# Replacements in an antibody Fv against UPF0235 protein FV233_02995

The binder covers a surface of strands and loops on FV233_02995, a UPF0235 protein from Alphaproteobacteria. The strands present a mix of charged side chains and an isoleucine, while the loops combine arginines with glycine, alanine and proline. The structures and binding effects described here, however plausible, are computed and not measured.

Target sequence, possibly one domain of the protein: MRLTVRLTPRGGRDAVDGWIRDADGAPCLKVRVAAPPVDGAANTALERLIAGSLRIAAGAVQIVAGHQGRMKRLEITGVDDEALAKVFGVPG

Starting Fv: VH: QVKLVESGGGVVQPGRSLRLSCEASGFTISDSYMHWVRQAPGKGLEWVAVINGKYGVAYYADSVKGRFTISRDNSKNTVFMQMDSLRAEDTAVYYCHREGYHDPGGEDYWGQGTLVTVSS VL: DIQMTQSPSTLSASVGDRVTITCRASQFVYDDLAWYQQKPGKAPKLLIYKASNLASGVPSRFSGSGSETHFTLTISSLQPDDVATYYCQEYDSDTVTFGQGTKVEIK

A model of the two together, with the target as the first chain:
């Protein structure tokens, strides 16, 4: 399944902050990581945070777009909308 | 008790350099994003620079890029700012700031500032 | 760079009045918006973070609202201790931008 994430600057610690909407009104999950956006460290930390939150393997979460930006598109293997909503809630 | 103490301000001529220090106590800068924020006399707040305490990655305002360098020494729990090629426009009180936007309750801390005066 | 525009520049009100200060971002900043209070000769003090979260120790007469590009700080009943300059500040990028400030005075 696909998930859009916004990675907030200077996150302090790894956390999922909940749902927010982008400028087009589309839902995205607001996420923080402690790792800075250097040498892919923030992207790796994001994948691990999402996988850990869903209790799935880190390799099941892959950034497929937005590697250089704060808006990331993730592909998540082995999870459906119900499982996602159980962990992160439903967009408002 | 959290405390941020800035030092190293003074009066200098244009084109000269100064080095500011900010010693922190009551928290560990290695777990923090540390900023310099300045305020010219009678003016508003202007952000200058930030450093990630753990990784040392830094960002700068366009007005200071290439002239100012933020750094830290985690063993001394201290943030520095090297200010080169100073201009009259750099005259300000310089605050050390620990951002708290992502901490519960906003653990946001400021020093009392150090004055830098750049004049002929 | 993001531009932050506050309105009004100066505000004069009576004790007990409801005071509203606005802040507009030149681009979408989600809820990554803070409000600071600064009294003359003092360092700034955080009032609000994440657009609407009250910082620890801040009186409940302060509140923040808004998202995206338009934000407000409200003082429900102005007190003499609230005479200060107020700054909005976005933190939705690698850099940080303050608004130009709003000076609040008692009539």
């Amino acid at each position: 399944m696909r998930l859009t994430v916004r990675l907030t600057p200077r996150g302090g610690r790894d956390a999922v902050d909940g749902w927010i909407r982008d400028a087009d009104g589309a839902p995205c999950l607001k996420v923080r990581v402690a790792a800075p956006p250097v040498d892919g460290a923030a992207n790796t930390a994001l994948e691990r945070l999402i996988a850990g939150s869903l209790r799935i393997a880190a390799g099941a979460v892959q950034i497929v777009a937005g590697h250089q930006g704060r808006m990331k598109r993730l592909e998540i293997t082995g999870v459906d909308d119900e499982a996602l909503a159980k962990v992160f809630g439903v967009p408002g | 008790q959290v405390k941020l103490v800035e030092s190293g301000g003074g009066v200098v001529q244009p084109g000269r350099s100064l080095r500011l220090s900010c010693e922190a106590s009551g928290f560990t800068i290695s777990d923090s994003y540390m900023h310099w924020v300045r305020q010219a006399p009678g003016k508003g707040l202007e952000w200058v620079a930030v450093i990630n305490g753990k990784y040392g990655v830094a960002y700068y305002a366009d007005s200071v890029k290439g002239r100012f360098t933020i750094s830290r020494d985690n063993s001394k729990n201290t943030v520095f700012m090297q200010m080169d090629s100073l201009r009259a426009e750099d005259t300000a009180v310089y605050y050390c700031h620990r951002e708290g936007y992502h901490d519960p309750g906003g653990e946001d801390y400021w020093g009392q500032g150090t004055l830098v005066t750049v004049s002929s | 760079d993001i531009q932050m525009t506050q309105s009004p520049s100066t505000l004069s009100a009576s004790v007990g009045d409801r005071v509203t200060i606005t802040c507009r971002a030149s681009q979408f900043v989600y809820d990554d918006l803070a409000w600071y209070q600064q009294k003359p000769g003092k360092a700034p003090k955080l009032l609000i973070y994440k657009a609407s979260n009250l910082a620890s120790g801040v009186p409940s007469r302060f509140s923040g609202s808004g998202s995206e590009t338009h934000f407000t700080l409200t003082i429900s009943s102005l007190q003499p201790d609230d005479v200060a300059t107020y700054y909005c500040q976005e933190y939705d990028s690698d850099t940080v931008t303050f608004g130009q400030g709003t000076k609040v005075e008692i009539k």

Binder residues are marked HC or LC for the heavy or light chain, and numbering is sequential along each chain. Every mutant is built on and compared with the incumbent, the best design up to that point.

## LC Phe28Asp and LC Asp92Glu

In the starting design, LC Phe28 of CDR-L1 rests against target Asp22 and Ala23. LC Asp92 of CDR-L3 holds target Arg6 through a salt bridge and a backbone hydrogen bond. Binding-wise, the mutant is predicted to be severely impaired.

No reliable pose emerges. A carboxylate in place of the ring may repel target Asp22, and the longer glutamate may fit Arg6 poorly, but the two effects cannot be separated.

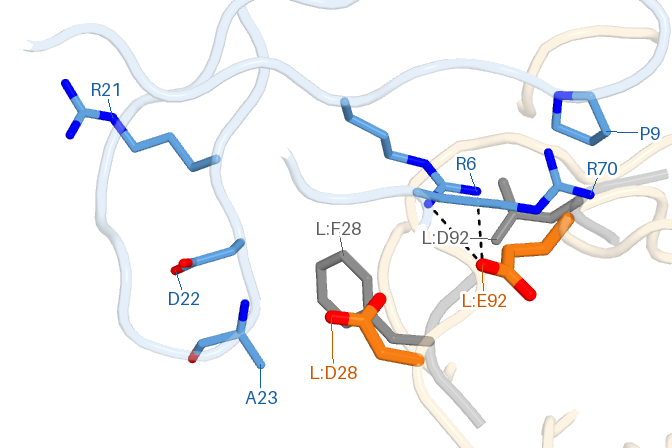
LC Phe28Asp and LC Asp92Glu are shown near target Arg6, Asp22 and Ala23, with old side chains gray, new ones orange and target residues blue. Each close-up shows one of several predicted models, with close polar atoms joined by dashes; some don't hold up in repeat predictions, and the text doesn't count them.

## LC Asp31Gly and LC Asp94Glu

LC Asp31 lies against target Ile20 and pairs with target Lys30. LC Asp94 has a salt bridge to target Arg70 and a backbone hydrogen bond to target Arg10. Probably, these replacements leave the binder holding the target more tightly, and the mutant becomes the incumbent.

LC Gly31 only grazes Ile20, and LC Glu94 rests on target Pro9. Both salt bridges disappear, as does the backbone bond from LC Asp92 to Arg6. However, LC Tyr30 gains contact with target Asp22 and Met71 and a backbone hydrogen bond to Lys30. Glycine may let the loop seat this tyrosine better, though either replacement could contribute.

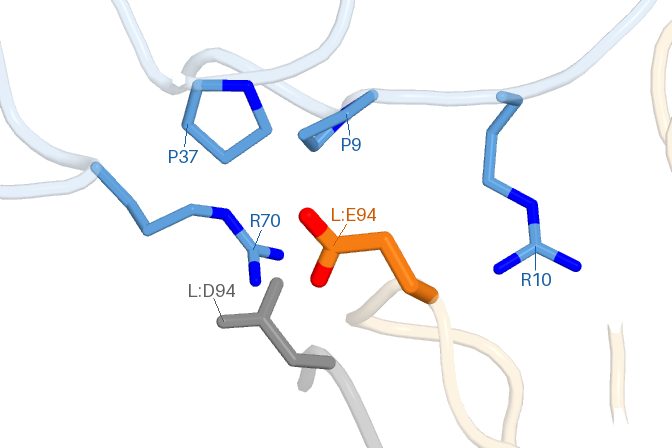
LC Asp94Glu is shown with target Pro9, Arg10 and Arg70.

## LC Asp32Thr and LC Tyr91His

LC Asp32 forms a salt bridge with target Lys30, while LC Tyr91 just brushes target Arg10. After these replacements, the binder likely binds far more loosely.

The complex cannot be modelled with confidence. Threonine removes the acidic partner of Lys30, a plausible cause, although the smaller ring at LC 91 could also disturb CDR-L3.

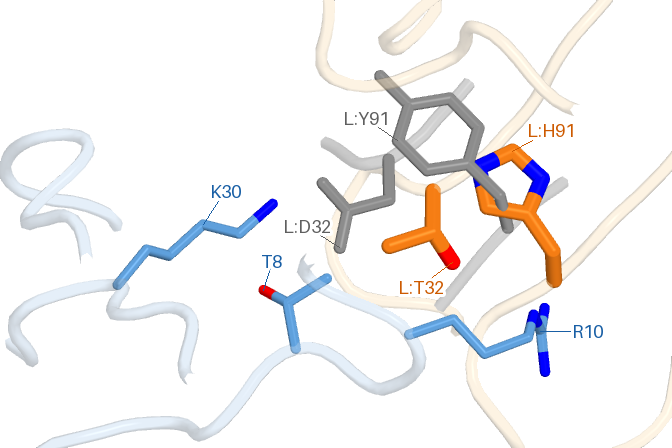
LC Asp32Thr and LC Tyr91His appear beside target Thr8, Arg10 and Lys30.

## HC Val57Tyr and LC Gly31Asp

HC Val57 of CDR-H2 and LC Gly31 make only faint contact, with target Pro36 and Ile20 respectively. The mutant's predicted binding falls short of the incumbent's.

HC Tyr57 lies against Pro36 and hydrogen-bonds to the backbone of target Ala34, and LC Asp31 restores the bridge to target Lys30. Yet LC Tyr30 loses exactly the contacts it gained when glycine arrived. This suggests that seating the tyrosine matters more than the extra ion pair, though HC Tyr57 may carry a cost too.

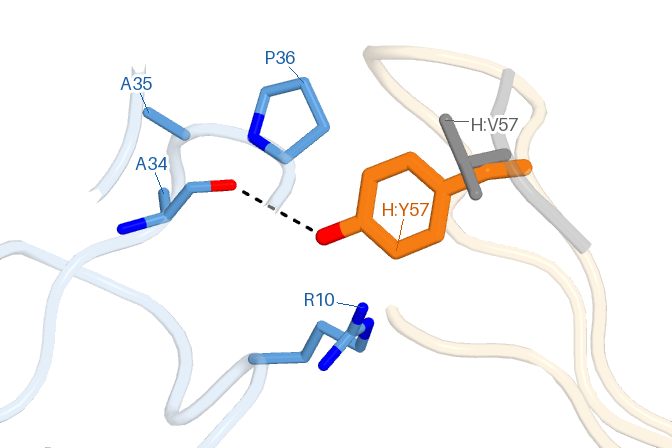
HC Val57Tyr is shown with target Ala34, Ala35 and Pro36.

## LC Tyr30Glu and LC Gly31His

LC Tyr30 sits against target Arg6, Asp22 and Met71, with its backbone bonded to target Lys30. LC Gly31 grazes target Ile20. For this mutant, computed binding is much lower.

Its placement on the target is uncertain. Glutamate gives up a broad aromatic face and could bring negative charge close to Asp22, while histidine may crowd the space that glycine leaves open.

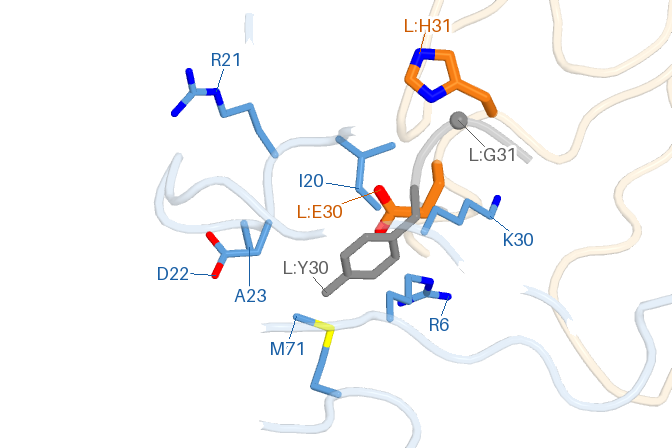
LC Tyr30Glu and LC Gly31His are drawn among target Arg6, Ile20, Asp22, Lys30 and Met71.

## HC Ser32Asn and LC Phe28His

HC Ser32 of CDR-H1 has no persistent target contact, and LC Phe28 covers target Arg21, Asp22 and Ala23. The predicted verdict is roughly neutral for binding, so the incumbent stays.

LC His28 keeps the Ala23 contact and hydrogen-bonds to the Arg21 backbone, perhaps making up for reduced packing. HC Asn32 only skims target Gly11, and HC His102 picks up target Gly12.

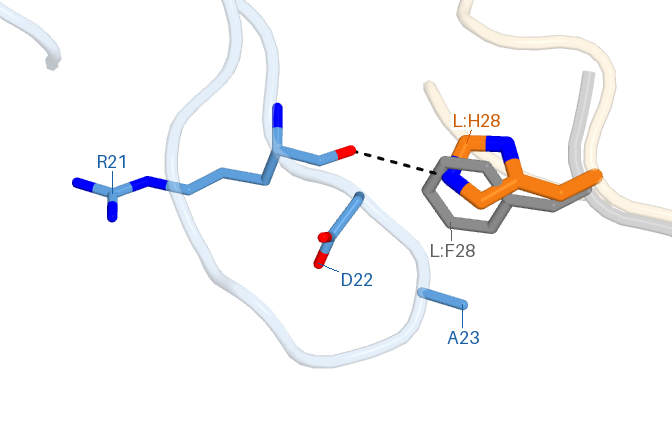
LC Phe28His is shown with target Arg21, Asp22 and Ala23.

## LC Phe28Leu and LC Ser93Phe

LC Phe28 spans target Arg21 to Ala23, and LC Ser93 makes a backbone hydrogen bond to target Arg10. In binding terms, the mutant is predicted to be impaired.

LC Leu28 retains Asp22 and Ala23 but not Arg21, and LC Phe93 keeps the backbone bond. HC His102 gains target Thr8, while HC Tyr55 loses target Ala35. Leucine may cover its patch less well than a flat ring, or the bulk at LC 93 may shift the pose.

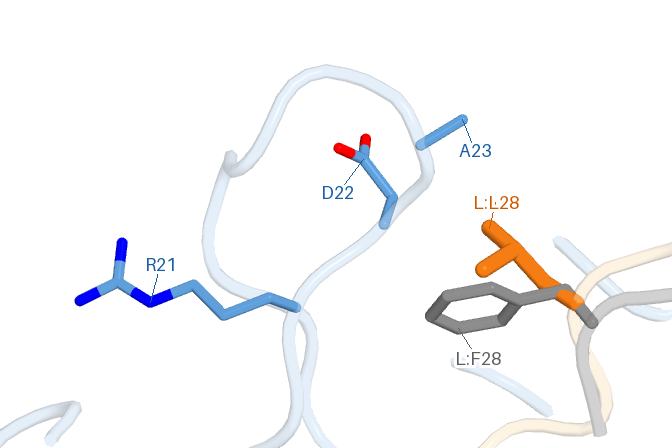
LC Phe28Leu is shown with target Arg21, Asp22 and Ala23.

## HC Tyr101His and LC Phe28Trp

HC Tyr101 of CDR-H3 lightly touches target Arg10, and LC Phe28 lies over target Arg21 to Ala23. These replacements probably leave the binder holding about as tightly, and they are not carried forward.

LC Trp28 rests on Asp22 and Ala23, while HC His101 makes no lasting contact. New contacts join HC Tyr55 to target Ala34, LC Lys50 to target Asp17 and the LC Thr95 backbone to Arg10, but LC Tyr30 loses its bond to target Lys30. Since tryptophan also misses Arg21, that contact alone is unlikely to explain the leucine result.

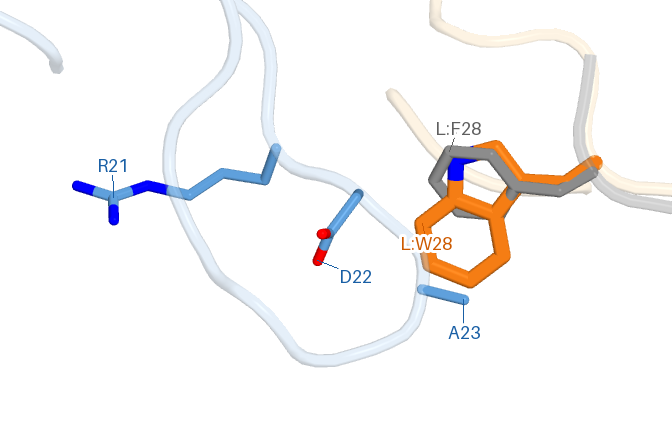
LC Phe28Trp is shown with target Arg21, Asp22 and Ala23.

## LC Tyr30Gln and LC Gly31Val

LC Tyr30 contacts target Arg6, Asp22, Lys30 and Met71, and LC Gly31 is close to target Ile20. With both replaced, the binder likely binds much more loosely.

The model settles on no dependable pose. Glutamine is neutral, so charge repulsion cannot account for both this result and the one with glutamate. Loss of the ring, loss of the glycine, or both would fit.

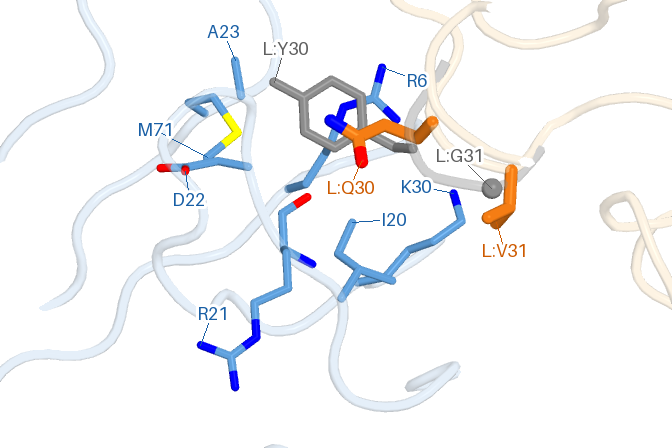
LC Tyr30Gln and LC Gly31Val are drawn among target Arg6, Ile20, Asp22, Lys30 and Met71.

## LC Tyr30Trp and LC Lys50Ile

LC Tyr30 again starts against target Arg6, Asp22 and Met71, with a backbone bond to target Lys30. LC Lys50 of CDR-L2 has marginal contact with target Asp17. The mutant is expected to underperform the incumbent.

LC Trp30 preserves the packing and adds target Ile20, but lacks the Lys30 bond. LC Ile50 stays near Asp17 with no charge to complement it. Either loss could matter, and the milder decline may reflect keeping both a ring at LC 30 and glycine at LC 31.

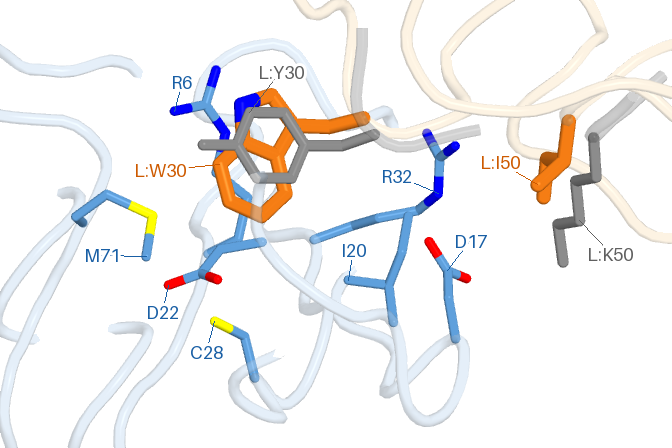
LC Tyr30Trp and LC Lys50Ile appear with target Arg6, Asp17, Ile20, Asp22 and Met71.

## HC Asn52Ser and HC Tyr55Asn

In CDR-H2, HC Asn52 brushes target Ala34, and HC Tyr55 lies across target Ala35 and Pro36. For this pair, modelled binding is lower.

HC Ser52 has no steady contact, and HC Asn55 only skims Ala34 and Pro36. This nonpolar stretch of the target probably suits a broad ring better than a small amide, though shortening HC 52 may add to the loss.

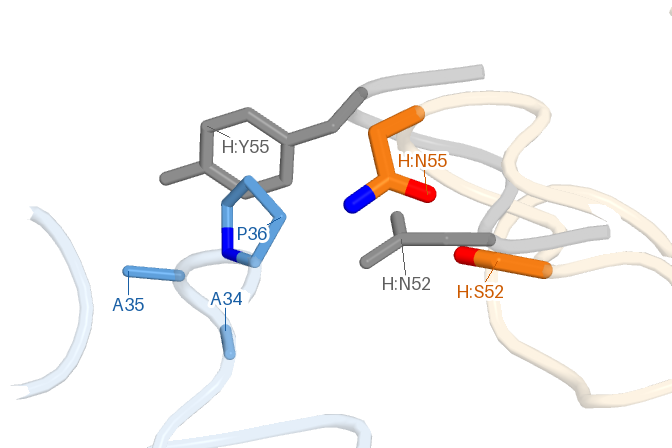
HC Asn52Ser and HC Tyr55Asn are shown with target Ala34, Ala35 and Pro36.

## HC Ser32Ala and LC Asp32Phe

HC Ser32 makes no regular contact with the target, whereas LC Asp32 pairs with target Lys30. The computed verdict is strongly destabilizing for binding.

No trustworthy pose is found. Because HC 32 appears to tolerate asparagine, suspicion falls mainly on LC Phe32, which puts a bulky, uncharged ring where the lysine had a counter-charge.

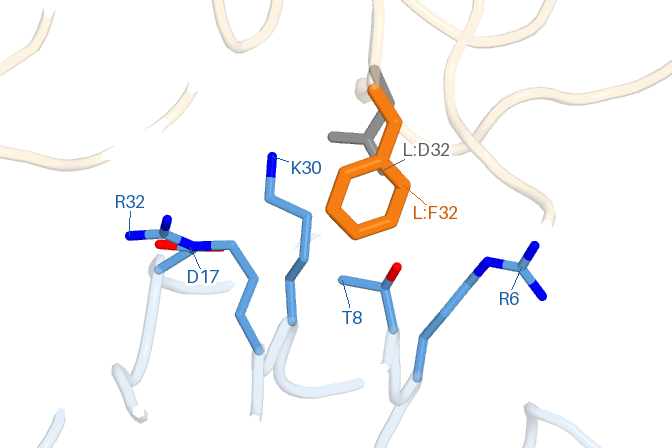
LC Asp32Phe is shown with target Arg6, Thr8, Lys30 and Arg32.

## HC His102Tyr and LC Asp32Arg

HC His102 of CDR-H3 leans on target Arg32, and LC Asp32 bridges to target Lys30. Binding-wise, the prediction is a large impairment.

The binding geometry is unresolved. Arginine would face Lys30 with a like charge, and tyrosine may be too large at HC 102. The mutants with threonine, phenylalanine and arginine at LC 32 all fare similarly, which points to the missing acid as the common cause.

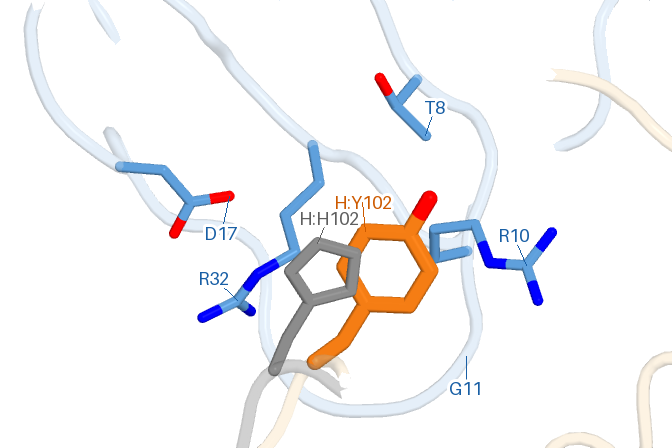
HC His102Tyr is shown near target Thr8, Arg10 and Arg32, with the mutant laid onto the earlier design's pose.

## HC Tyr33Phe and LC Ser93Gly

Both positions meet target Arg10, HC Tyr33 through packing and LC Ser93 through a backbone hydrogen bond. Probably, the replacements leave the binder holding the target far less tightly.

There is no convincing pose, and the earlier contacts do not explain so large a drop. Glycine might loosen the backbone that holds Arg10, or the ring at HC 33 might fit poorly without its hydroxyl.

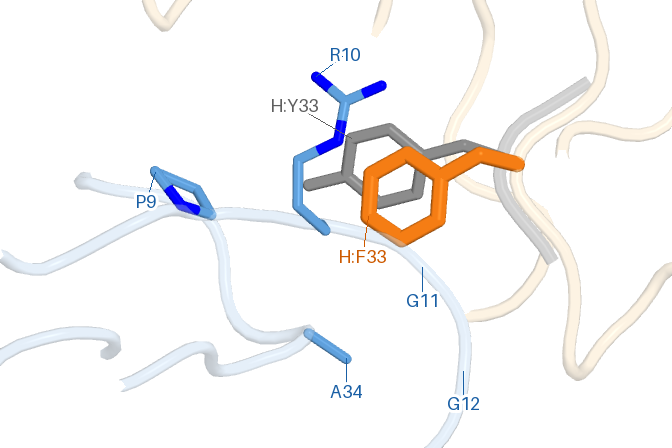
HC Tyr33Phe is shown near target Pro9, Arg10 and Gly11, with the mutant laid onto the earlier design's pose.

## HC Tyr33Val and HC Val50Ala

HC Tyr33 rests against target Arg10, while HC Val50 of CDR-H2 has no consistent target contact. After these replacements, the binder likely binds far more tightly, and the mutant takes over as incumbent.

HC Val33 still meets Arg10, and HC Ala50 now grazes it. HC Asn52 gains a hydrogen bond to the backbone of target Gly11, and HC Lys54 and HC Tyr55 settle against target Ala34. The smaller side chains together may let CDR-H2 approach more closely. That apparently outweighs losing the salt bridge from HC Glu99 to Arg10 and the contacts of LC Tyr30 with target Lys30 and Met71.

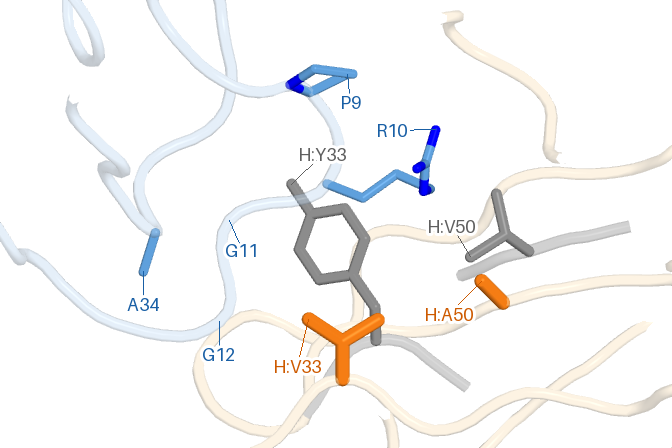
HC Tyr33Val and HC Val50Ala appear with target Arg10, Gly11 and Ala34.

## HC Ser32Gly and HC Ala58Ser

HC Ser32 now lightly touches target Gly12, and HC Ala58 has no stable target contact. The mutant's predicted binding outperforms the incumbent's, and both replacements are kept.

HC Gly32 still only brushes Gly12, and HC Ser58 makes no steady contact. The contacts do not explain the gain, which may come from a change in loop shape.

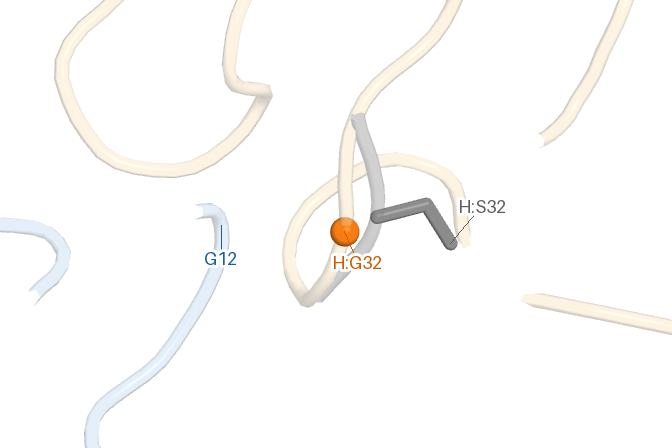
HC Ser32Gly is shown beside target Gly12.

## The resulting design

This last incumbent is the best overall, with a confidently modelled interface and predicted binding far better than at the start. It carries HC Ser32Gly, Tyr33Val, Val50Ala and Ala58Ser, along with LC Asp31Gly and Asp94Glu.

Final Fv: VH: QVKLVESGGGVVQPGRSLRLSCEASGFTISDGVMHWVRQAPGKGLEWVAAINGKYGVSYYADSVKGRFTISRDNSKNTVFMQMDSLRAEDTAVYYCHREGYHDPGGEDYWGQGTLVTVSS VL: DIQMTQSPSTLSASVGDRVTITCRASQFVYGDLAWYQQKPGKAPKLLIYKASNLASGVPSRFSGSGSETHFTLTISSLQPDDVATYYCQEYDSETVTFGQGTKVEIK

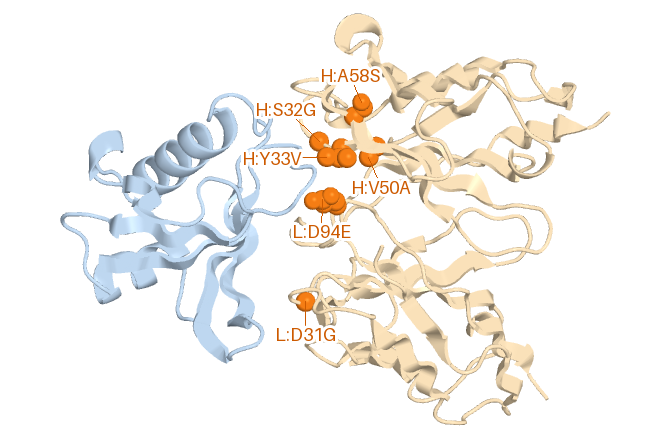
The whole final complex is shown with the target pale blue, the binder pale orange and the side chains that differ from the start as orange spheres.

## What this target wants from a binder

The predictions favor selectively placed acids facing the target's basic residues, although every replacement is seen only as part of a pair. The best-supported case is LC Asp32 against target Lys30. In the final model, LC Asp92 also pairs with target Arg6 and Arg70, and HC Asp103, which is never varied, with target Arg13 and Arg32.

They also favor rings on the neighboring patches: LC Tyr30 on target Arg6 and Asp22, HC Tyr55 on target Ala34 and Ala35, and HC His102 on target Thr8 and Arg32. LC Phe28 covers target Asp22 and Ala23, where histidine or tryptophan seems to serve about as well.

Around target Arg10, the models favor backbone hydrogen bonds from LC Tyr91, Ser93 and Glu94, packing from HC Tyr59, and the smaller combination of HC Val33 and Ala50. That combination appears to let HC Asn52 reach the backbone of target Gly11 and Ala34, much as LC Gly31 seems to help seat LC Tyr30.

The predictions argue against removing the acid at LC 32, putting an acid at LC 28, or giving up the ring and glycine at LC 30 and 31. They also caution against restoring a salt bridge at the expense of nearby packing, since designs that make room for a closer fit are predicted to improve even as they lose ion pairs.